Mutating a minibinder against a Bacillota protein

The target is a pyridoxamine 5'-phosphate oxidase N-terminal domain-containing protein from Bacillota.

Target sequence: MIYLKKKERSNMDKIIEKALEGFEKEIGQDKLMVLATRNKEGVSARTVNIYTYEGCFYFVTEADSNKYEQISKNNSVALSIDAIQIRGIGTLLSHPLSDSNEQIIGYVQSGLPHHFDRYKGDPAMRLIKITPSYASFLSMETGNGYVIDYKNQTAMPIEHKM

Starting minibinder sequence: SREEMIREGVEEFKRLFAQLKAETDPAKQAALLSQMGDTALYLLDIGPGDPEFKANKKAARDYARANGLDSDLIDKYI

Co-folded model of the target and the binder:
């Protein structure tokens, strides 16, 4: 029994690795996605440019923006575009070019050189981290996809007809 | 020149903002806000951190909020 449960966990680890690889490929270097945020009065949504790093999602906004204020008071967020759906928690980080964000921004700029230089003169800019709890997507390459439960570290293959 | 393009973009943003402040039709107000967002996106690419642009964008956002307009239309895609 214990040996069989270890093998099931090892197989699940391979499935989730494949799912995360496919998801990263489907997102690419950056992607415009709808970000949903909420307050006491309801839910609002708008398009933001999303970057990926180590399984998390990031965008830049101004500290004065509606979405920044809403996340500061309720950090539950969602992202969606086409057949991609992500649920997660938003974390307010510092200015994108601050030293604390060097690893994230360095990685993103390896594929988008000088992309964040545009924020250098604007102290109001903030990097926002979205830590996913759940996602679903379809791979445009294969037509197959996954549902990913990040909390339990499981993934389930799905197939959708387009 | 790049500096001339920045000044022209800032003047365009200000012109649209003046039109927004004079407009009363909600559909036309939304269209003006969206056009201001396009100009702001352009200026972010060519003249990041320009003080006059930043001041006018903040004023436009404050105006939209004070008048029940959708300030998110100005913030493309940040």
């Amino acid at each position: 029994m214990i040996y069989l449960k270890k093998k099931e966990r090892s197989n699940m680890d391979k499935i989730i690795e494949k799912a995360l690889e496919g998801f990263e490929k489907e997102i690419g270097q950056d992607k415009l996605m709808v970000l949903a945020t909420r307050n006491k009065e309801g839910v609002s949504a708008r398009t933001v440019n999303i970057y990926t790093y180590e399984g998390c999602f990031y965008f830049v906004t101004e500290a004065d923006s509606n979405k920044y204020e809403q996340i500061s008071k309720n950090n539950s967020v969602a992202l969606s575009i086409d057949a991609i759906q992500i649920r997660g928690i938003g974390t307010l980080l510092s200015h994108p070019l601050s030293d604390s964000n060097e690893q994230i921004i360095g990685y993103v700029q390896s594929g988008l050189p000088h992309h964040f230089d545009r924020y250098k003169g604007d102290p109001a800019m903030r990097l926002i981290k979205i830590t996913p709890s759940y996602a679903s997507f379809l791979s445009m390459e294969t037509g197959n996809g996954y549902v990913i439960d990040y909390k339990n570290q499981t993934a389930m293959p799905i197939e959708h007809k387009m | 020149s790049r500096e001339e393009m920045i000044r022209e973009g800032v003047e365009e943003f200000k012109r649209l903002f003046a039109q927004l402040k004079a407009e009363t039709d909600p559909a036309k107000q939304a269209a003006l806000l969206s056009q201001m967002g396009d100009t702001a996106l352009y200026l972010l690419d060519i003249g990041p951190g320009d003080p006059e642009f930043k001041a006018n964008k903040k004023a436009a956002r404050d105006y939209a909020r004070a008048n029940g307009l959708d300030s998110d239309l100005i913030d493309k895609y940040i």

All structures and binding effects here come from computation, not measurement.

Is the binder variant with N56Q and Y77G predicted to improve on the starting design? No, it's a big step backward. In the binder's tail, Tyr77 rests against the target's Leu32, Thr47 and Val48 and pairs backbones with Asn49, whereas glycine only grazes Thr47. Binder position 56, in helix 3, has no steady target contact either way. The lost ring is the likelier cause, though this step cannot separate the mutations.

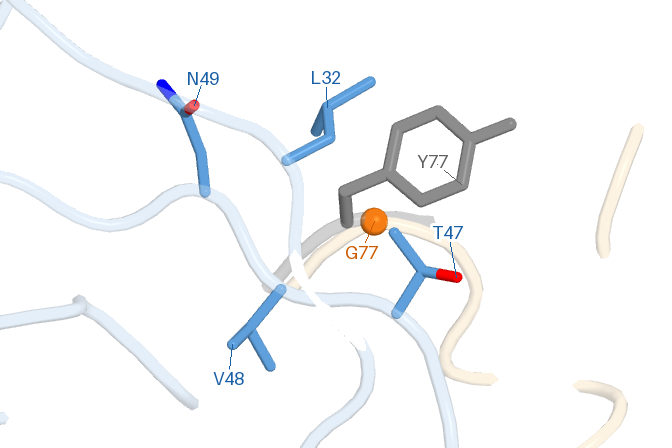
Y77G, with the old side chain in gray, the new residue in orange and target Leu32, Thr47, Val48 and Asn49 in blue. Throughout, dashed lines are the polar contacts of just the one model drawn; the text counts only contacts that most of the models share.

Do P48Y and K54R leave predicted binding better or worse than the running best, still the starting design? Neither; it looks about equal. The binder's loop residue Pro48 leans on target Arg118, a contact tyrosine gives up. In helix 3, replacing Lys54 with arginine trades salt bridges to target Glu62 and Asp122 for a hydrogen bond to the Gly121 backbone and added contact with Pro123. Gains and losses may cancel, and neither mutation is kept.

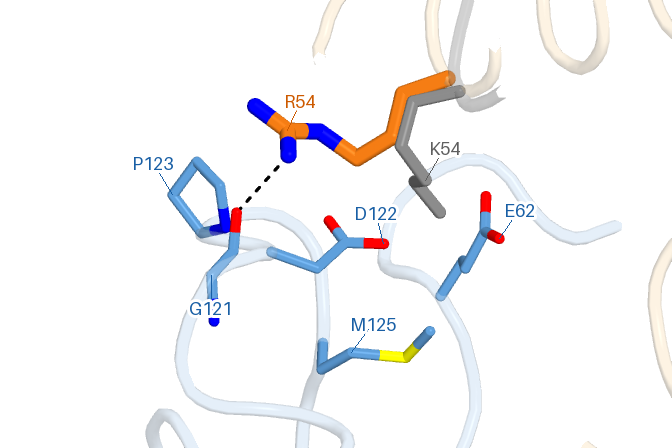
K54R beside target Glu62, Gly121, Asp122 and Pro123.

Would K54L with I74L be expected to improve on the running best? Yes, and the pair is carried forward. The binder's Leu54 gives up the lysine's salt bridges but still lies against target Asp122, while tail position 74 has no lasting target contact before or after. Elsewhere, binder Asp75 gains a salt bridge to target Lys67. The charge at 54 appears dispensable, but neither mutation can take the credit alone.

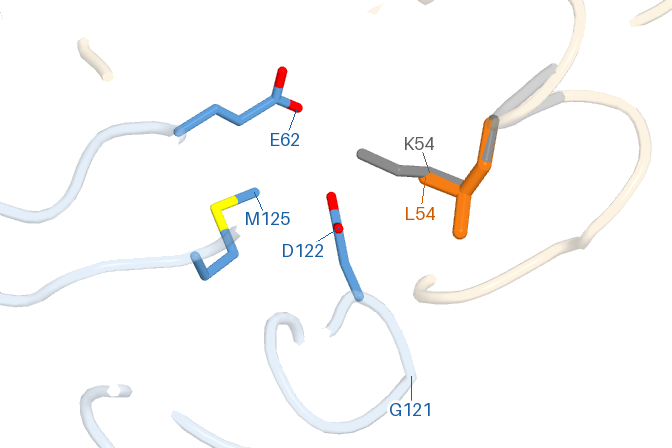
K54L with target Glu62, Gly121, Asp122 and Met125.

Is the L54I and K57Q variant a predicted improvement? No, it's a step backward. The binder's Lys57, in helix 3, pairs with target Glu62; neutral glutamine hydrogen-bonds to target Arg118 instead. Ile54 also meets Arg118 rather than Asp122, the binder shifts, and its Asp45 loses a salt bridge to Arg118. Removing a positive charge opposite an acidic residue plausibly hurts, though isoleucine's branched shape could matter too.

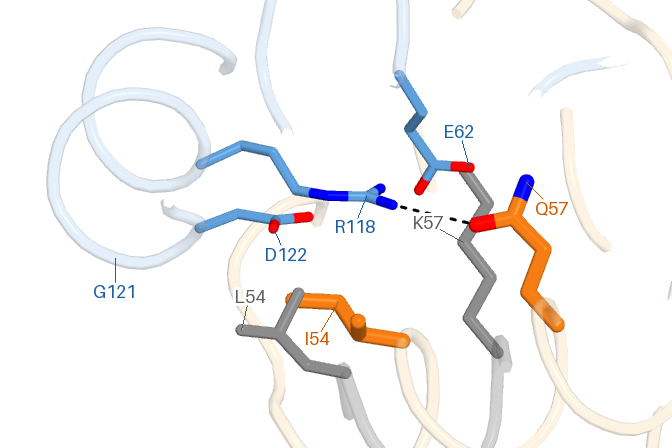
L54I and K57Q among target Glu62, Arg118, Gly121 and Asp122.

Does P48S make modelled binding better or worse? Better, so serine joins the running best. Where the binder's proline sits against target Arg118, serine only brushes it. The contacts don't explain the gain, although replacing rigid proline might let the loop settle more comfortably.

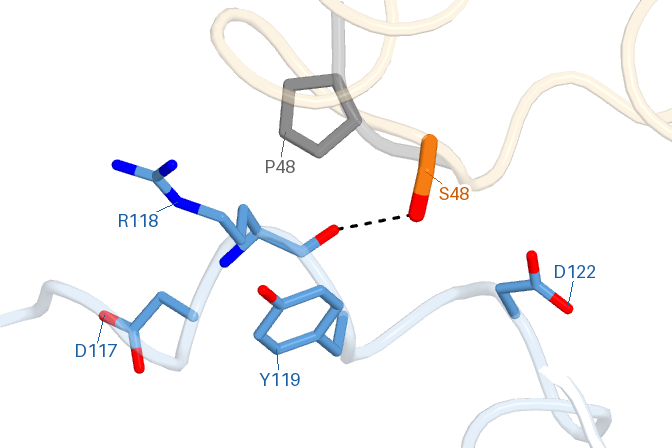
P48S near target Asp117, Arg118, Tyr119 and Asp122.

Would Y77G on its own be predicted to improve the running best? No, it is far worse. The binder again loses its ring's contacts with target Leu32 and Thr47, and its backbone hydrogen bond moves from target Asn49 to Thr47. This time the mutation is isolated. A large aromatic side chain probably anchors the tail on the target's strands, while glycine covers little surface and makes the chain floppier.

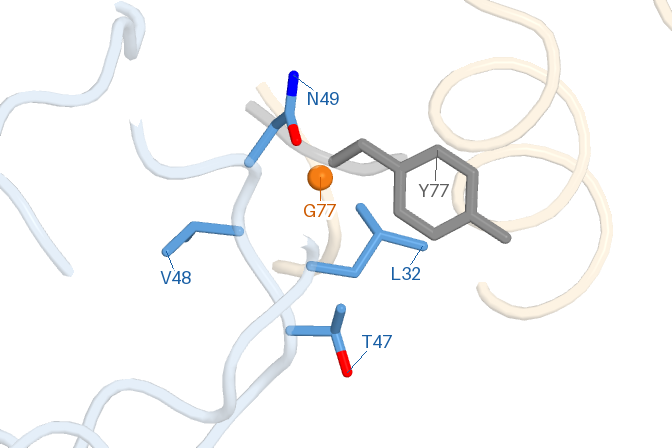
Y77G against target Leu32, Thr47, Val48 and Asn49.

Is K76N an improvement in computed binding? No, it's on par, and is not kept. The binder's tail residue Lys76 has no stable partner, while asparagine nestles against target Thr47 and hydrogen-bonds to its backbone. But the binder shifts, losing Leu44's packing against target Arg118 and Tyr119 and Asp45's salt bridge to Arg118. The trade seems even.

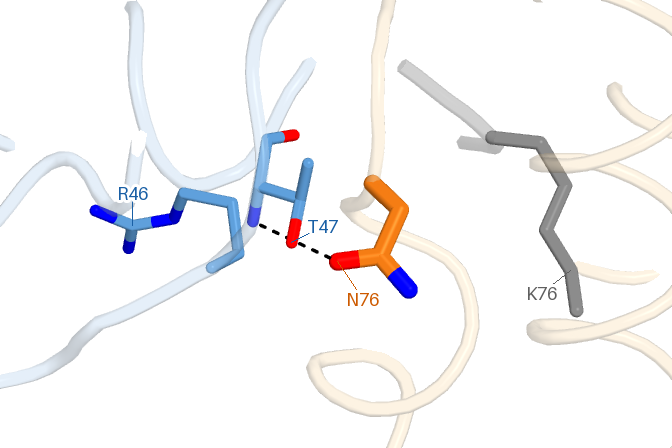
K76N beside target Arg46 and Thr47.

Do G49Y and K76N together leave predicted binding better or worse? Neither, and the running best stands. The binder's loop residue Gly49 hardly reaches target Gly121, whereas tyrosine lies against target Arg118 and Tyr119 and hydrogen-bonds to the arginine. Asn76 again finds the target's Thr47 backbone. The binder moves and sheds the same Leu44 and Asp45 contacts, which may offset the new ones.

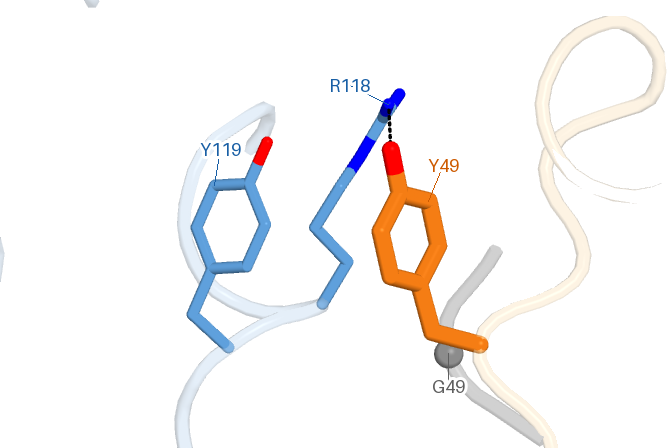
G49Y with target Arg118 and Tyr119, the old binder laid onto the new pose.

Would R61L be expected to beat the running best? No, it falls far behind. From helix 3, the binder's Arg61 forms salt bridges with target Glu62 and Asp64. Leucine still touches both but cannot balance their charge. Since this mutation comes alone, it is good evidence that the acidic patch favors a positive partner over a greasy one.

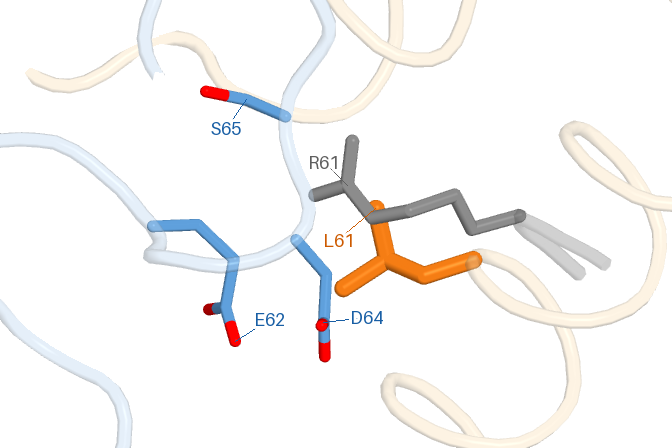
R61L facing target Glu62, Asp64 and Ser65.

Is the L54Y and D72N variant a predicted improvement? No, it's a large setback. The binder's Tyr54 keeps leucine's contact with target Asp122, adds Gly121 and hydrogen-bonds to the Arg118 backbone. In the tail, Asn72 retains aspartate's hydrogen bond to target Asn66 but not its close packing, and binder Asp75 loses its bridge to target Lys67. Either the added bulk or the lost negative charge could be responsible.

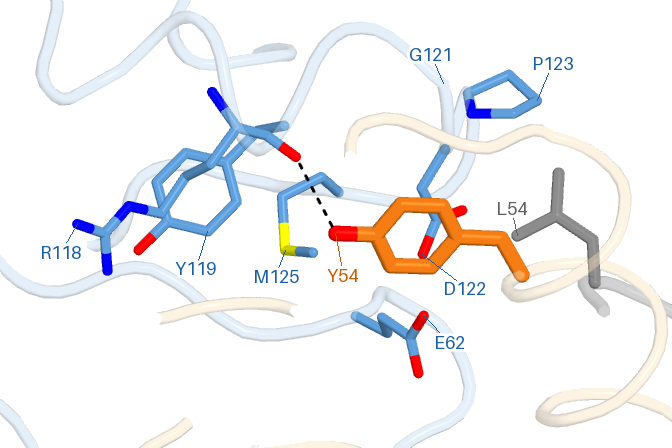
L54Y among target residues including Arg118, Gly121 and Asp122.

Do R61H and R65F make modelled binding better or worse? Much worse. The binder's His61 touches target Glu62 and Asp64 without arginine's salt bridges, as expected of a mostly neutral side chain. One helical turn along, Arg65 hydrogen-bonds to target Asn66 and the Asp64 backbone, while phenylalanine merely skims Glu69. Both mutations remove polar links to a polar surface, so both may contribute.

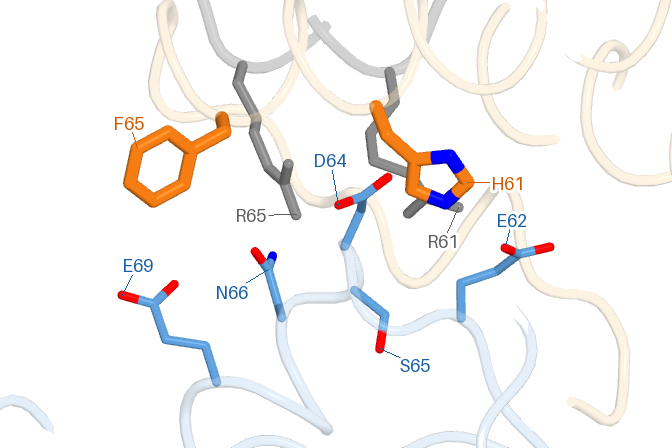
R61H and R65F opposite target Glu62, Asp64, Asn66 and Glu69.

Would L44T with R61I be predicted to improve on the running best? No, it is a long way behind. The binder's Ile61 contacts target Glu62 and Asp64 but offers them no charge. In helix 2, Thr44 keeps leucine's contact with target Arg118 and loses Tyr119. The tail also drops backbone hydrogen bonds to target Asn49 and Lys67. Given R61L, losing the arginine may be explanation enough.

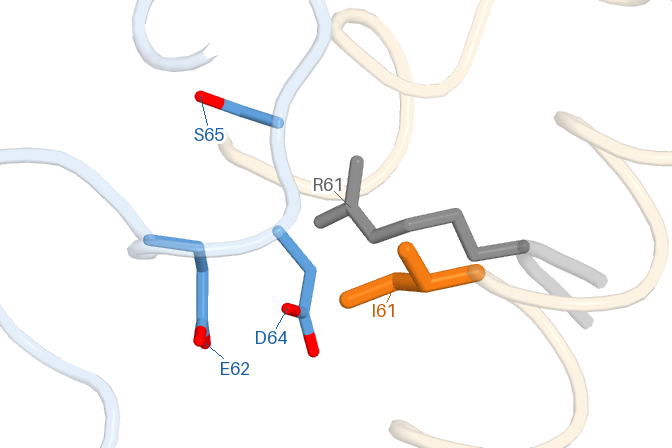
R61I beside target Glu62, Asp64 and Ser65.

Is the D45M and K76N variant an improvement in predicted binding? Yes, and both enter the running best. In helix 2, the binder exchanges Asp45's salt bridge to target Arg118 for methionine's hydrophobic contact with target Leu32, and Asn76 again engages target Thr47. As the pose shifts, binder Lys58 gains salt bridges to target Glu62 and Asp122, and Leu44 swaps its packing for a backbone hydrogen bond to Arg118.

K76N alone is neutral on the same background, so D45M makes the difference, at least alongside Asn76. Both earlier K76N variants lose the Asp45 bridge anyway, and methionine may give that position a new job.

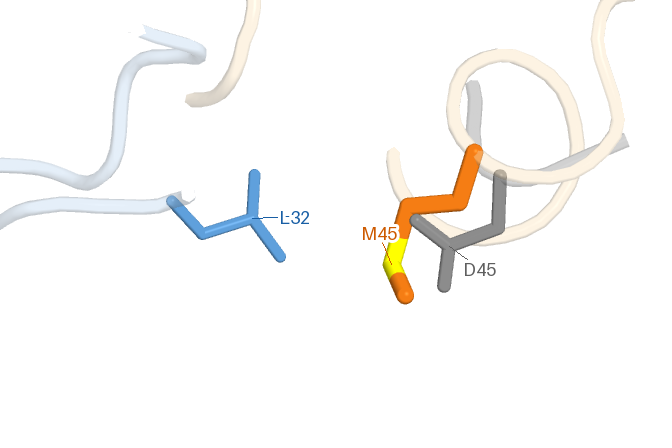
D45M with target Leu32, the old binder laid onto the new pose.

Do L44A and G49E leave computed binding better or worse? Far worse. The binder's Glu49 forms a salt bridge with target Arg118, which glycine scarcely reaches, and also contacts Tyr119. However, Ala44 loses the backbone hydrogen bond to Arg118, binder Lys57 and Lys58 both let go of target Glu62, and Lys58 also leaves Asp122. The new charge pair seemingly cannot pay for the wider disruption.

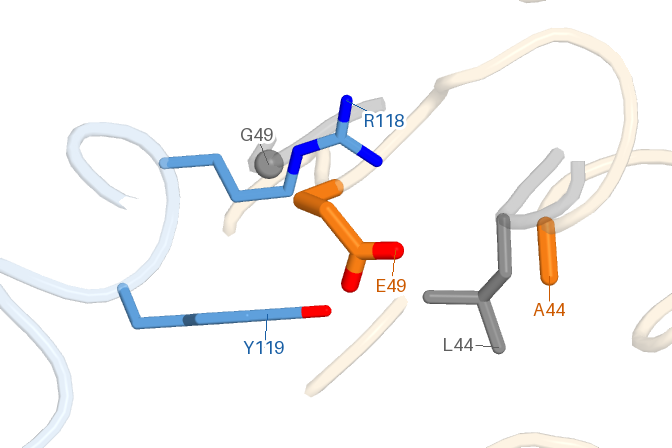
G49E and L44A near target Arg118 and Tyr119.

Would R65L with D75E be expected to improve the running best? No, it's a major step backward. Leucine loses the hydrogen bonds that binder Arg65 makes to target Asp64 and Asn66. In the tail, Asp75 now bridges target Arg46 and Lys67 and hydrogen-bonds to the backbone of Asn66 and Lys67. The longer glutamate keeps most of this but loses Arg46. Side-chain length may matter here, though its effect is entangled with that of R65L.

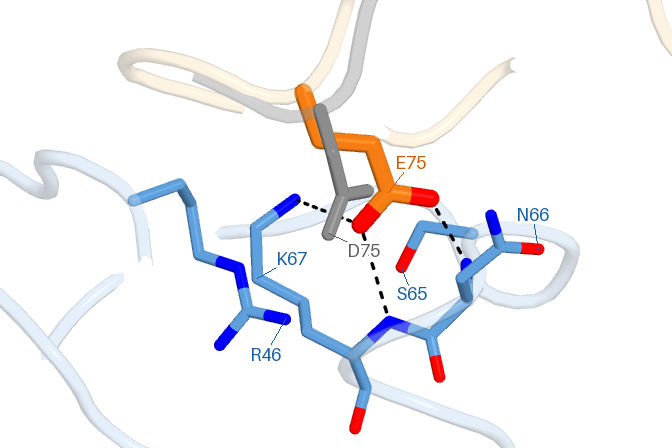
D75E among target Arg46, Ser65, Asn66 and Lys67.

Is the K57L and R61L variant predicted to be an improvement? No, it is far worse. In the running best, binder Lys57 pairs with target Glu62, and Arg61 with both Glu62 and Asp64. The variant cannot be placed reliably on the target, so its contacts are unknown. Leucines cannot form those salt bridges, which is a plausible cause.

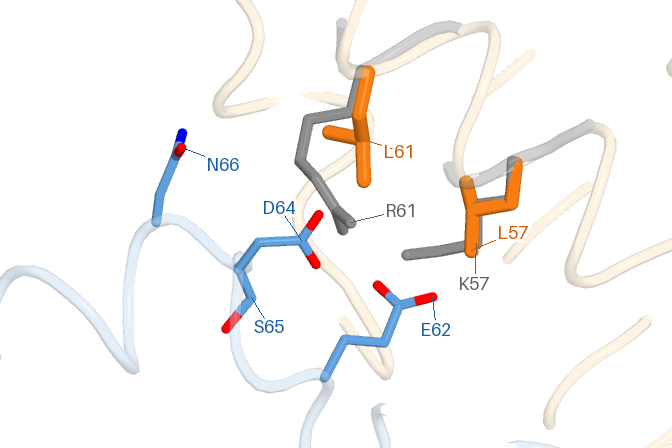
R61L and K57L with target Glu62, Asp64, Ser65 and Asn66, the variant laid onto the earlier design's pose.

Do L44F and R61L make predicted binding better or worse? Much worse. The binder's Phe44 only grazes target Arg118, without leucine's backbone hydrogen bond. Leu61 retains contact with target Asp64 but none of arginine's salt bridges, and binder Lys58 loses its bridges too. A bigger side chain at 44 evidently doesn't make up for the missing arginine.

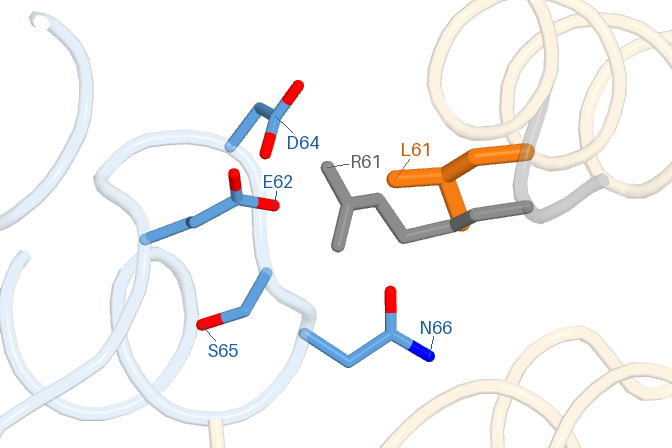
R61L next to target Glu62, Asp64, Ser65 and Asn66.

Would L44H with R61F be expected to outdo the running best? No, it trails badly. The binder's His44 loses the hydrogen bond to target Arg118 and finds no steady replacement. Phe61 lies against target Ser65 and Asn66, abandoning arginine's links to Glu62 and Asp64. An aromatic ring seems no more able to stand in for the charge than leucine is, though both mutations may share the blame.

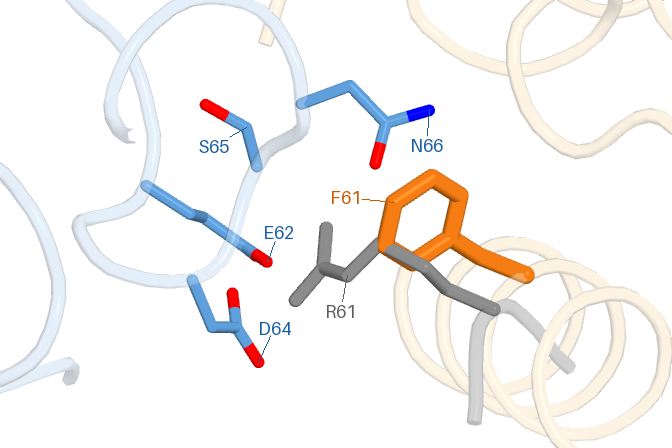
R61F alongside target Glu62, Asp64, Ser65 and Asn66.

The best design overall carries D45M, P48S, K54L, I74L and K76N. It is predicted to bind far better than the start, with a confidently modelled interface.

Final sequence: SREEMIREGVEEFKRLFAQLKAETDPAKQAALLSQMGDTALYLLMIGSGDPEFLANKKAARDYARANGLDSDLLDNYI

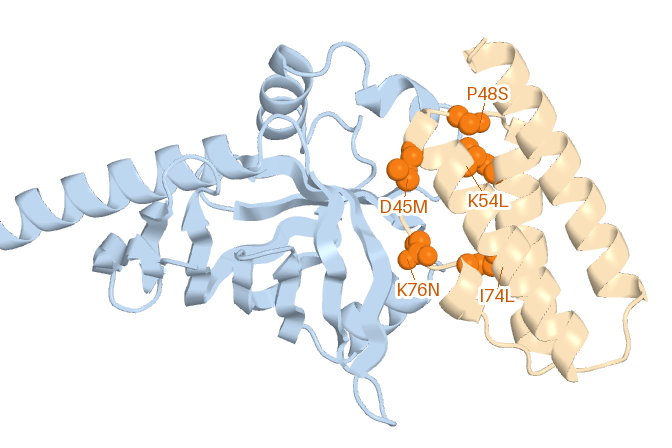
The whole final complex, with the target pale blue, the binder pale orange and side chains that differ from the start as orange spheres.

What the predictions favor is a positively charged helix facing the target's acidic Glu62, Asp64 and Asp122. Binder Arg61 is the clearest case, since every variant replacing it fares far worse. Lys57 and Lys58 add salt bridges and Arg65 adds hydrogen bonds, though none is tested alone.

They also favor a well-anchored tail. The binder's aromatic Tyr77 covers the target's strands around Leu32 and Asn49, short acidic Asp75 meets target Arg46 and Lys67, and polar Asn76 bonds to the target's Thr47 backbone. With Asn76 present, hydrophobic Met45 does better than aspartate, and serine is preferred to proline at binder position 48.

The predictions argue against glycine at binder position 77 and uncharged replacements for Arg61 and, less directly, against removing Lys57 or Arg65. New contacts from binder position 49 to target Arg118 bring no net gain in the combinations tried, so the charged helix and the anchored tail are the features to protect first.